# Mutations in a minibinder against geranylgeranyl pyrophosphate synthase

The target is a geranylgeranyl pyrophosphate synthase from Brassicaceae.

Target sequence: MSYIITKAESVNKALDSAVPLREPLKIHEAMRYSLLAGGKRVRPVLCIAACELVGGDESTAMPAACAVEMIHTMSLIHDDLPCMDNDDLRRGKPTNHKVFGEDVAVLAGDALLSFAFEHLALATSSDVVSPVRVVRAIGELAKAIGTEGLVAGQVVDISSEGSDRWWRK

Starting binder sequence: MRLSISERLEEFIDRLEEYADDPEIRALAEFLRSNSPEIVSLLESALSLSSSSSDDDDAFVAVIRVAAFFFVRFDFRR

A model of the two together, with the target as the first chain:
């Protein structure tokens, strides 16, 4: 537990720094509401652990770990929407759209997805990781969250709930 | 250090399982144990790319491959 707690605290600080309050304020409030809402940070901790297992430093993994958590958070915001899972609560707290409205929640998820790749690209030091590797990483991550990965899982979830909306789009 | 990647991953999983009272940690430990051979393969393949790169350059590749694997294989229904 102390390893996980220690790394989760490091991730929380990095996320807080990466997504400060700024204009447009309502969107950034919504992003931070869900991103900083807590959780065990198991996905970014896994990223850090993988890095350390092969001899790398935590600092090398942190931009990718944060990007992974931003994408995860986006998926939760969007999955909770009325047109998706229609959830009012997550971990005992109101879901993003219950606090900010559906339109802000959609935009906050969009912004988190876009920012995850911006952060991965710009926060990963080119002195430490070659730009070629960063470009390839962006491609691999984008593929993994697309129609062969994250989105494929969401399609299965929608189909299991009996909704037929996705086939109209 | 002489521990293999497989032995290091097993140690990490063992440490996670000490805290399996938490359902999220339990789910991660179960995922890692069920997919351990594939994860070891991904980590080892990252190291094999780097005849001329730094340890951190290889570690970055390992991070991304594990993250990508997790997004493809882990169930997001929670």
């Amino acid at each position: 537990m102390s390893y996980i707690i220690t790394k989760a605290e490091s991730v929380n600080k990095a996320l807080d720094s990466a997504v400060p309050l700024r204009e447009p304020l309502k969107i950034h409030e919504a992003m931070r509401y869900s991103l900083l809402a807590g959780g065990k940070r198991v996905r970014p901790v896994l990223c850090i652990a993988a890095c350390e297992l092969v001899g790398g430093d935590e600092s090398t993994a942190m931009p990718a770990a944060c990007a992974v958590e931003m994408i995860h958070t986006m998926s939760l915001i969007h999955d909770d929407l009325p047109c998706m899972d229609n959830d009012d609560l997550r971990r005992g707290k109101p879901t993003n759209h219950k606090v900010f409205g559906e339109d802000v929640a959609v935009l906050a998820g969009d912004a988190l997805l876009s920012f995850a790749f911006e952060h991965l690209a710009l926060a990963t030091s080119s002195d430490v990781v070659s730009p070629v590797r960063v470009v390839r990483a962006i491609g691999e991550l984008a593929k993994a969250i697309g129609t062969e990965g994250l989105v494929a899982g969401q399609v299965v979830d929608i189909s299991s709930e009996g909704s037929d909306r996705w086939w109209r789009k | 250090m002489r521990l293999s990647i497989s032995e290091r991953l097993e140690e990490f999983i063992d440490r996670l399982e000490e805290y399996a009272d938490d359902p999220e940690i339990r789910a991660l430990a179960e995922f890692l144990r069920s997919n351990s051979p594939e994860i070891v393969s991904l980590l080892e393949s990252a190291l094999s790319l780097s005849s001329s790169s730094s340890d951190d350059d290889d570690a970055f590749v390992a991070v991304i491959r594990v993250a990508a694997f997790f997004f493809v294989r882990f169930d997001f229904r929670r």

All structures and outcomes below are computed predictions, not laboratory measurements.

## Helix 3 and its neighbours

Relative to the starting binder, D56->A with F76->M makes the predicted interaction with the target stronger. Binder D56, in helix 3, hydrogen-bonds to target T60 and the backbone of target D57, but also lies near the latter's negative charge. Alanine gives up those bonds, keeps the packing against target V128 and plausibly relieves the repulsion. Binder position 76, in the terminal loop, has no persistent contact as either residue. This variant becomes the parent, the design on which further mutations are made.

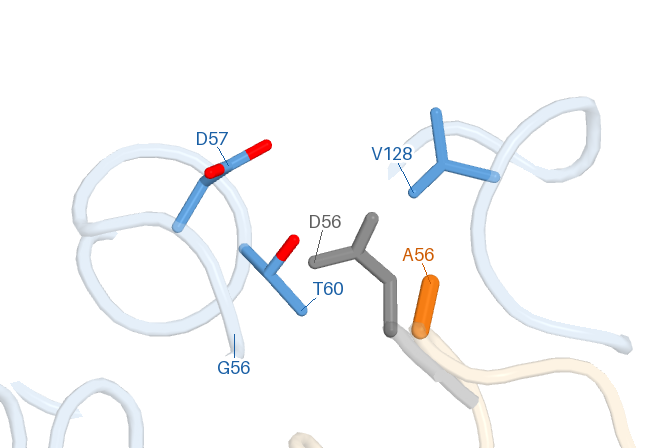
D56->A beside target G56, D57, T60 and V128, with the old side chain gray, the new one orange and target residues blue. Here and below, any dashes link polar atoms that lie close in one sampled model; only those that persist from model to model count as bonds in the text.

The variant with I5->V, L9->M, E24->S and A59->R has a sharply decreased predicted affinity. In helix 2, binder E24 forms salt bridges with target R43 and R91, whereas serine only rests against target K40. Binder R59 reaches target V54 and G55, and in helix 1, M9 packs on target L53 while V5 remains marginal. The lost charge pairing may outweigh these gains, and the parent is kept.

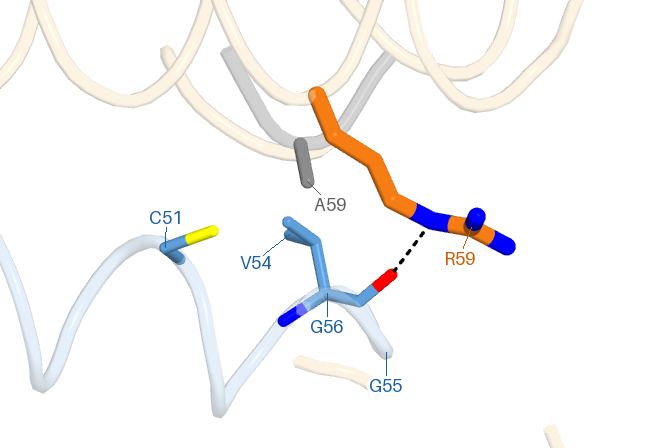
A59->R with target C51, V54, G55 and G56.

Upon E24->L, I25->L, F60->I and I64->F, the complex is predicted to form much less readily. Binder F60 lies in a largely nonpolar site made by target L120, T124, V129, R133, V134 and A137, and the smaller isoleucine retains only V129. Binder F64 spreads onto target A64, L120 and L141, apparently without compensating. Binder L24 and L25 both meet target K40, but the salt bridges at position 24 are again lost. The mutations are dropped.

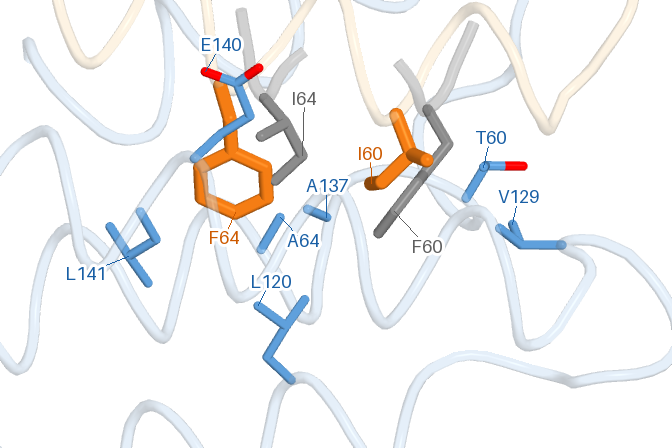
F60->I and I64->F with target T60, A64, L120, V129, A137, E140 and L141.

Relative to the parent, L9->F, F70->I, F71->I and M76->R together strengthen the modelled interaction. Binder F9 turns a glancing contact with target L53 into steady packing, and R76 engages target G149 where methionine had no partner. The new helix 3 isoleucines touch less than the rings they replace, with I70 keeping target L46 and I71 keeping target A144 and I145. Aromatic bulk thus seems dispensable at these two positions. No single mutation can be credited, and all four pass into the new parent.

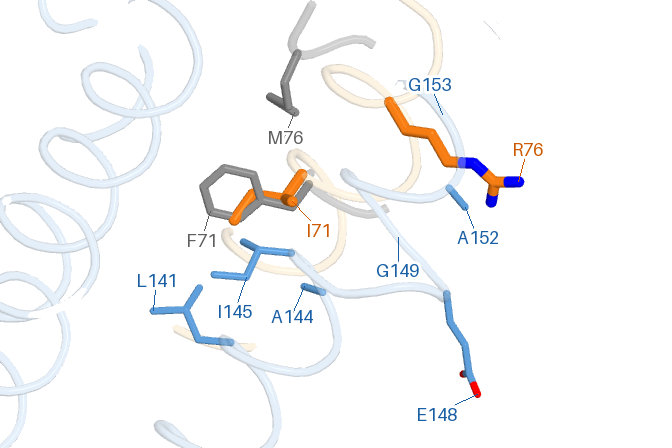
F71->I and M76->R with target L141, A144, I145, E148, G149, A152 and G153.

## The target's basic patch and the start of helix 3

The E24->R, A67->S variant's computed affinity decreases. Charge reversal removes the salt bridge from binder position 24 to target R43 and places an arginine near target R90 and R91. Binder position 67 only grazes target C47 and V68 before and after. Electrostatics is therefore the likelier cause, in keeping with the serine and leucine substitutions of E24. The parent stands.

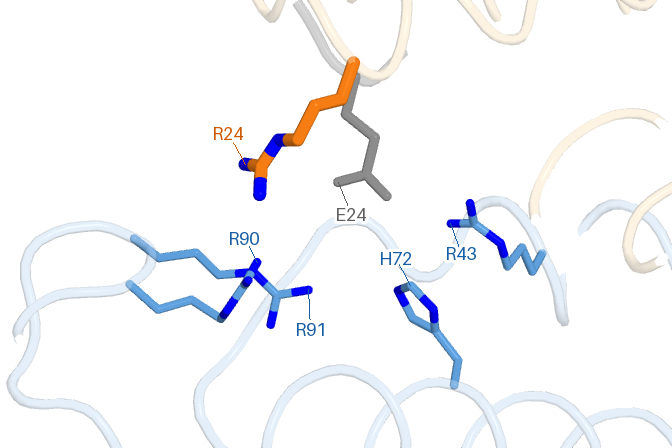
E24->R with target R43, H72, R90 and R91.

Upon D58->H, F60->W, R76->T and R78->W, the modelled complex forms less readily. Binder H58 adds a hydrogen bond to the backbone of target V54, and W78 adds one to target D79. Binder W60 gains target A64 and T124 but loses V134, while T76 gives up target G149. Tryptophan may fit less well than phenylalanine, but the contacts do not clearly explain the decline. None of these mutations is retained.

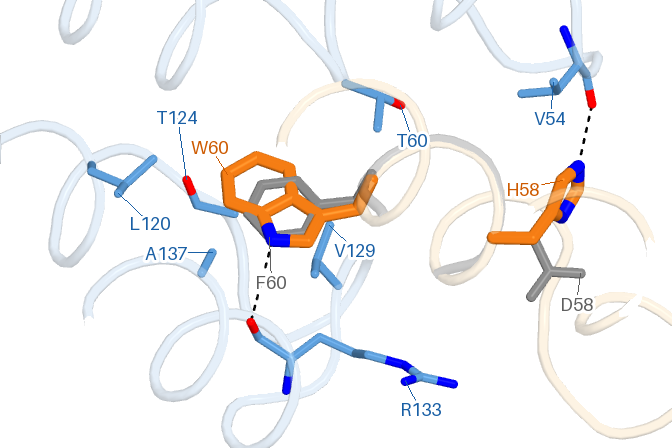
F60->W and D58->H with target V54, T60, L120, T124, V129, R133 and A137.

## Contacts along target residues 40 to 54

Compared with the parent, I5->E, L16->V, L43->E and A62->E make the predicted interaction far weaker. The variant cannot be placed reliably on the target, so its contacts are unknown. In the parent, binder I5, L43 and A62 border a nonpolar surface formed by target A50, L53 and V54, and binder L16 covers target V42. Burying carboxylates against such a surface would be costly, which may explain the result. The parent is unchanged.

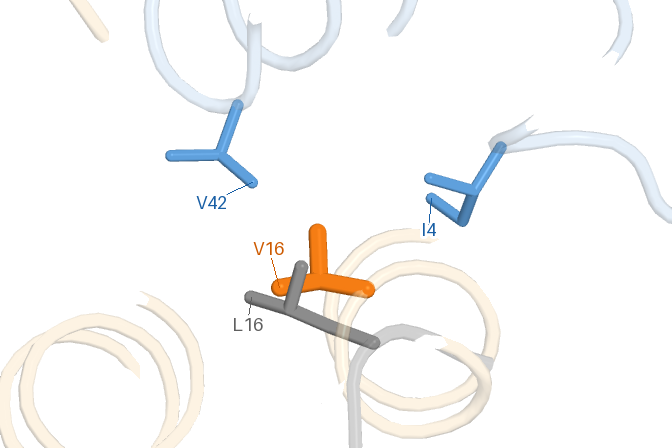
L16->V with target I4 and V42, the variant laid onto the parent's pose.

The R15->A, V63->A variant's predicted affinity is about maintained. Binder position 15 only brushes target I4 with either side chain. At binder position 63, alanine keeps target C47 but lets go of C51 and A61, suggesting some tolerance for a smaller residue. With no clear gain, the variant is not adopted.

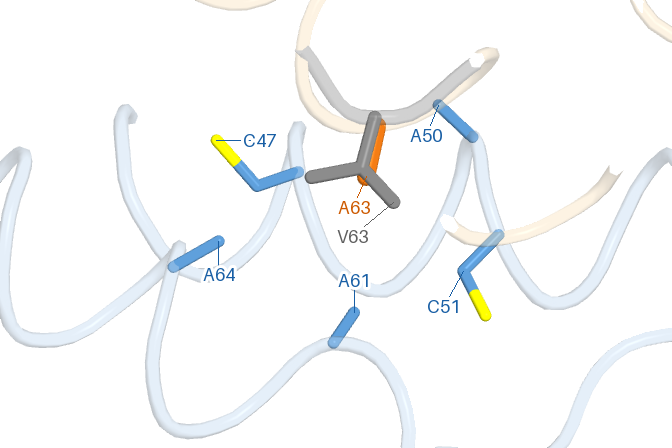
V63->A with target C47, A50, C51, A61 and A64.

Upon F9->T, I25->P, V63->I and R65->Q, the complex is expected to form far less readily. Binder T9 scarcely reaches target L53. Binder P25 loses target V42, and proline could also distort helix 2; nearby, binder D22 loses its salt bridge to target K40. Binder I63 keeps valine's partners and Q65 only skims target R136, so positions 9 and 25 are the more plausible sources of the loss. The parent is kept.

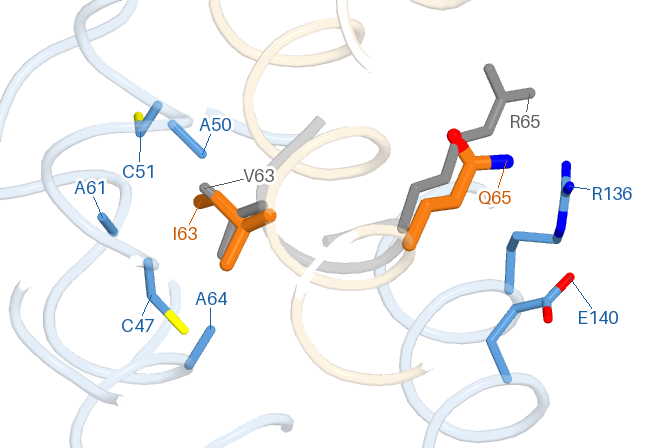
V63->I and R65->Q with target C47, A50, C51, A61, A64, R136 and E140.

Relative to the parent, Y19->K, I25->Q, L28->A and A62->V greatly weaken the computed interaction. Binder Y19 hydrogen-bonds to target S2 and lays its ring against I4 and I5, whereas lysine meets only target M1. Binder Q25 and L16 both lose target V42, although the shorter A28 still touches it. Binder V62 adds target A50. Thinner nonpolar cover over the target's N-terminus and V42 probably contributes, and the variant is set aside.

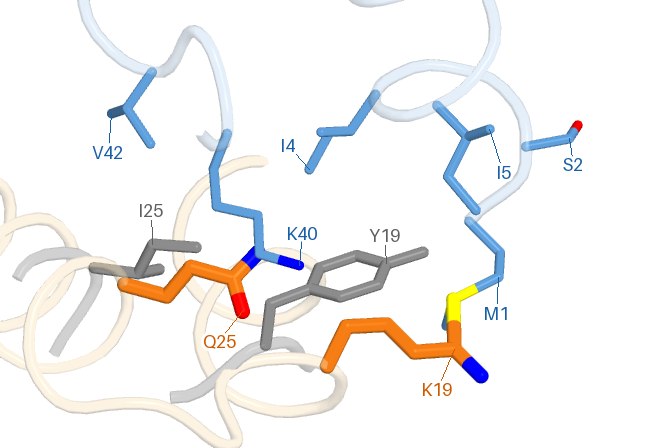
Y19->K and I25->Q with target M1, S2, I4, I5, K40 and V42.

The variant with R8->K, R15->A, L43->F and V61->D has an increased predicted affinity. Binder D61 keeps valine's packing on target R133 and adds a salt bridge, pairing an acid with a basic side chain already within reach. Binder F43 stays on target A50 and trades V54 for L53. Binder K8 retains the backbone hydrogen bond to target L53 but not that to E52, and A15 settles against target I4. The salt bridge is an appealing explanation, though it is not tested alone. This variant becomes the parent.

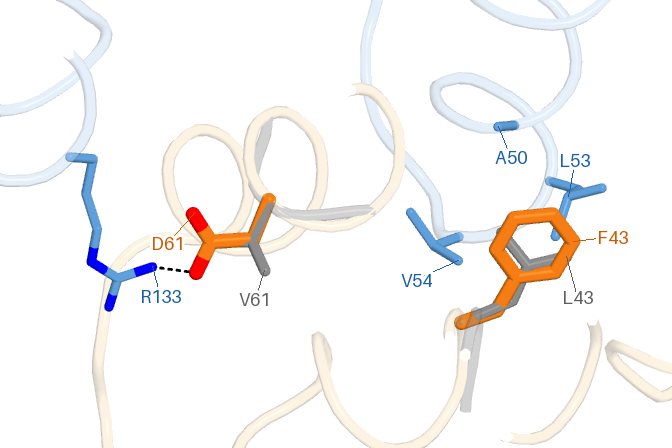
L43->F and V61->D with target A50, L53, V54 and R133.

Upon A59->G and V66->F, the complex is predicted to form less readily. Glycine removes the binder methyl group that packs on target C51 and tends to loosen a helix. Binder F66 extends from target L46 to A50, but helix 1 loses contacts, including those of binder F12 and A15 with target I4 and the hydrogen bond from binder K8. Either a looser helix or crowding by the ring could be responsible. The parent stands.

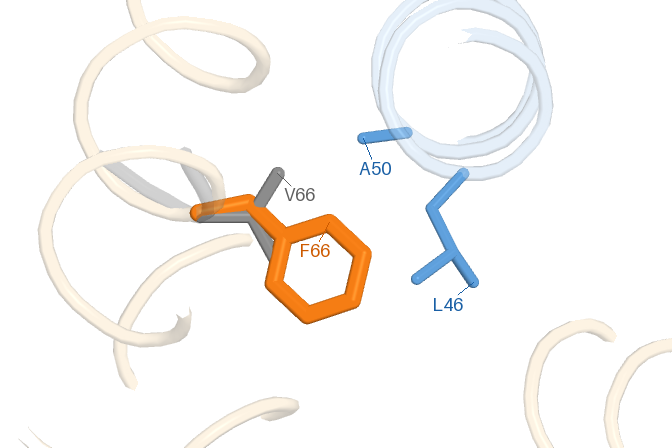
V66->F with target L46 and A50.

## The faces of helices 3, 2 and 1

Against the parent, D57->L, F60->L, V72->S and F74->L make the modelled interaction much weaker, and no trustworthy bound arrangement emerges. In the parent, binder D57 hydrogen-bonds to the backbone of target S130, beside the site filled by binder F60. Binder V72 packs on target A144, and F74 hardly meets target R43. Changing D57 and F60 together may undo a principal anchor, consistent with the other F60 variants. The mutations are discarded.

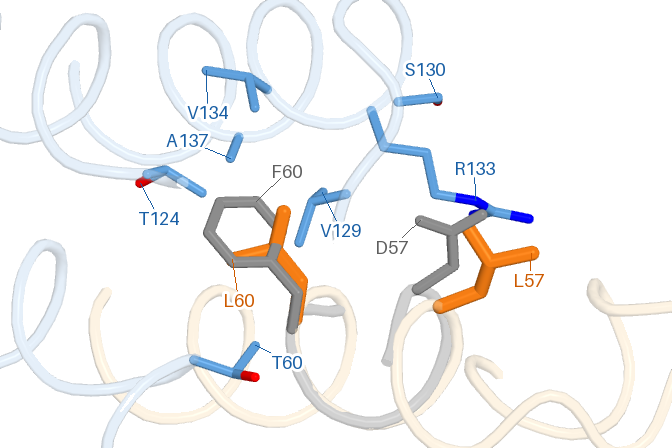
F60->L and D57->L with target T60, T124, V129, S130, R133, V134 and A137.

The L32->F, A59->G variant's expected affinity decreases. Binder F32 adds target V42 to its contact with L46, while G59 again loses firm packing on target C51. Binder K8 loses its hydrogen bond to target L53, F9 shifts from L53 to L46, and D57 replaces D61 in pairing with target R133. Both G59 variants fare worse, which points toward the glycine, but each also introduces a bulky ring near target L46. The parent is retained.

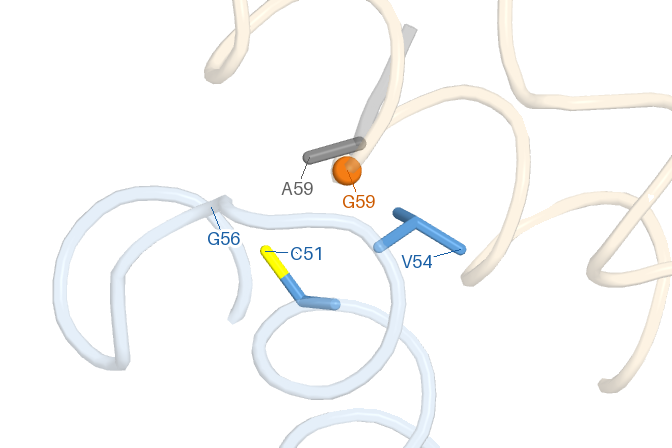
A59->G with target C51, V54 and G56.

Upon F12->Y and V72->M, the computed complex forms less readily. Binder Y12 adds hydrogen bonds to the backbone of target V42 and L46 but loses V45, and binder M72 extends from target A144 to E148 and G149. The contacts do not readily account for the decline, although burying a hydroxyl in a nonpolar site may cost more than its bonds return. Neither mutation is kept.

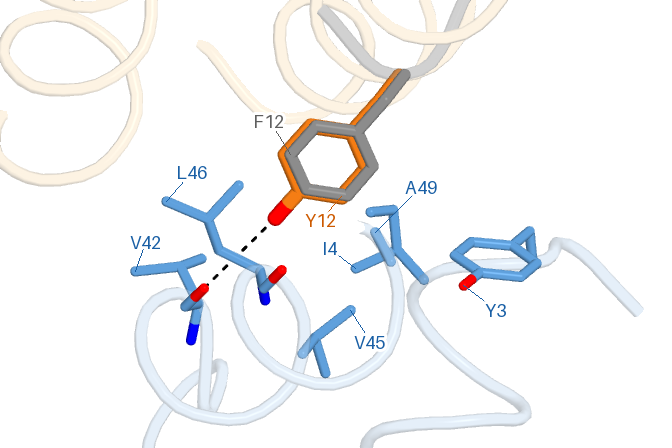
F12->Y with target Y3, I4, V42, V45, L46 and A49.

Relative to the parent, L16->V, I64->M, I71->M and F74->Y make the predicted interaction far weaker. Binder V16 keeps target V42 but no longer reaches I4. The longer side chains touch more of the target: M64 adds L120 and L141, M71 adds V68 and I71, and Y74 packs on R43. Meanwhile, binder E24 loses its salt bridge, K8 its hydrogen bond and L32 its contact with target L46. The added reach may displace the binder, and the parent is kept.

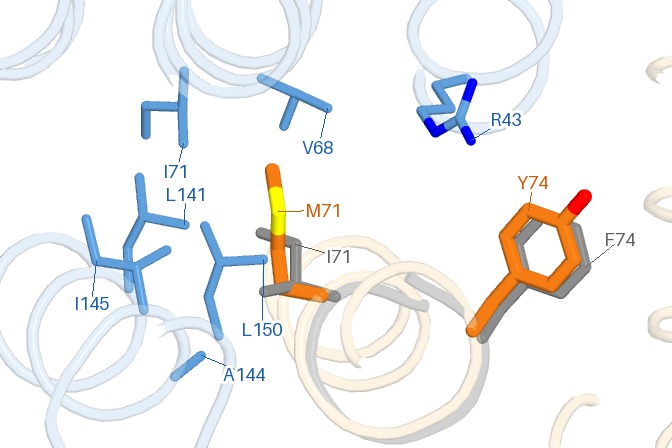
I71->M and F74->Y with target R43, V68, I71, L141, A144, I145 and L150.

## The interface as a whole

The best design carries R8->K, L9->F, R15->A, L43->F, D56->A, V61->D, F70->I, F71->I and F76->R. Its interface is modelled with confidence, and it is predicted to bind far better than the starting binder.

Final binder sequence: MRLSISEKFEEFIDALEEYADDPEIRALAEFLRSNSPEIVSLFESALSLSSSSSDADDAFDAVIRVAAFIIVRFDRRR

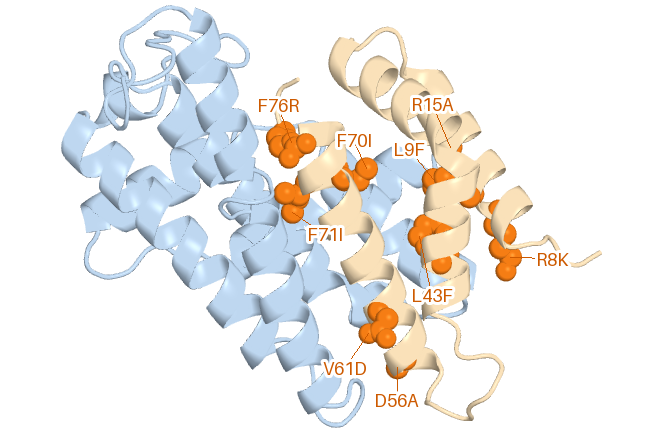
The final complex, with the target pale blue, the binder pale orange and side chains that differ from the start as orange spheres.

The predictions favor a close-fitting nonpolar face, although the mutations come in groups and individual roles remain inferences. Binder F60 fills the site between target L120 and A137, and variants with smaller or larger residues there all fare worse. Binder F12, L16 and Y19 cover the target's N-terminus, I25 and L28 cover target V42, and F9 and F43 cover target L53. Along helix 3, moderate side chains suit the surface: A59, I64, V66, I70, I71 and V72.

Around this face, the predictions favor complementary charges: binder D22 opposite target K40, E24 and D75 opposite R43, D58 and D61 opposite R133, and R77 opposite D157. They disfavor an acid beside target D57, a base at binder position 24, carboxylates against target A50, L53 and V54, and glycine or proline within the contacting helices. Extra bulk is best avoided where it gains local contacts at the expense of those elsewhere.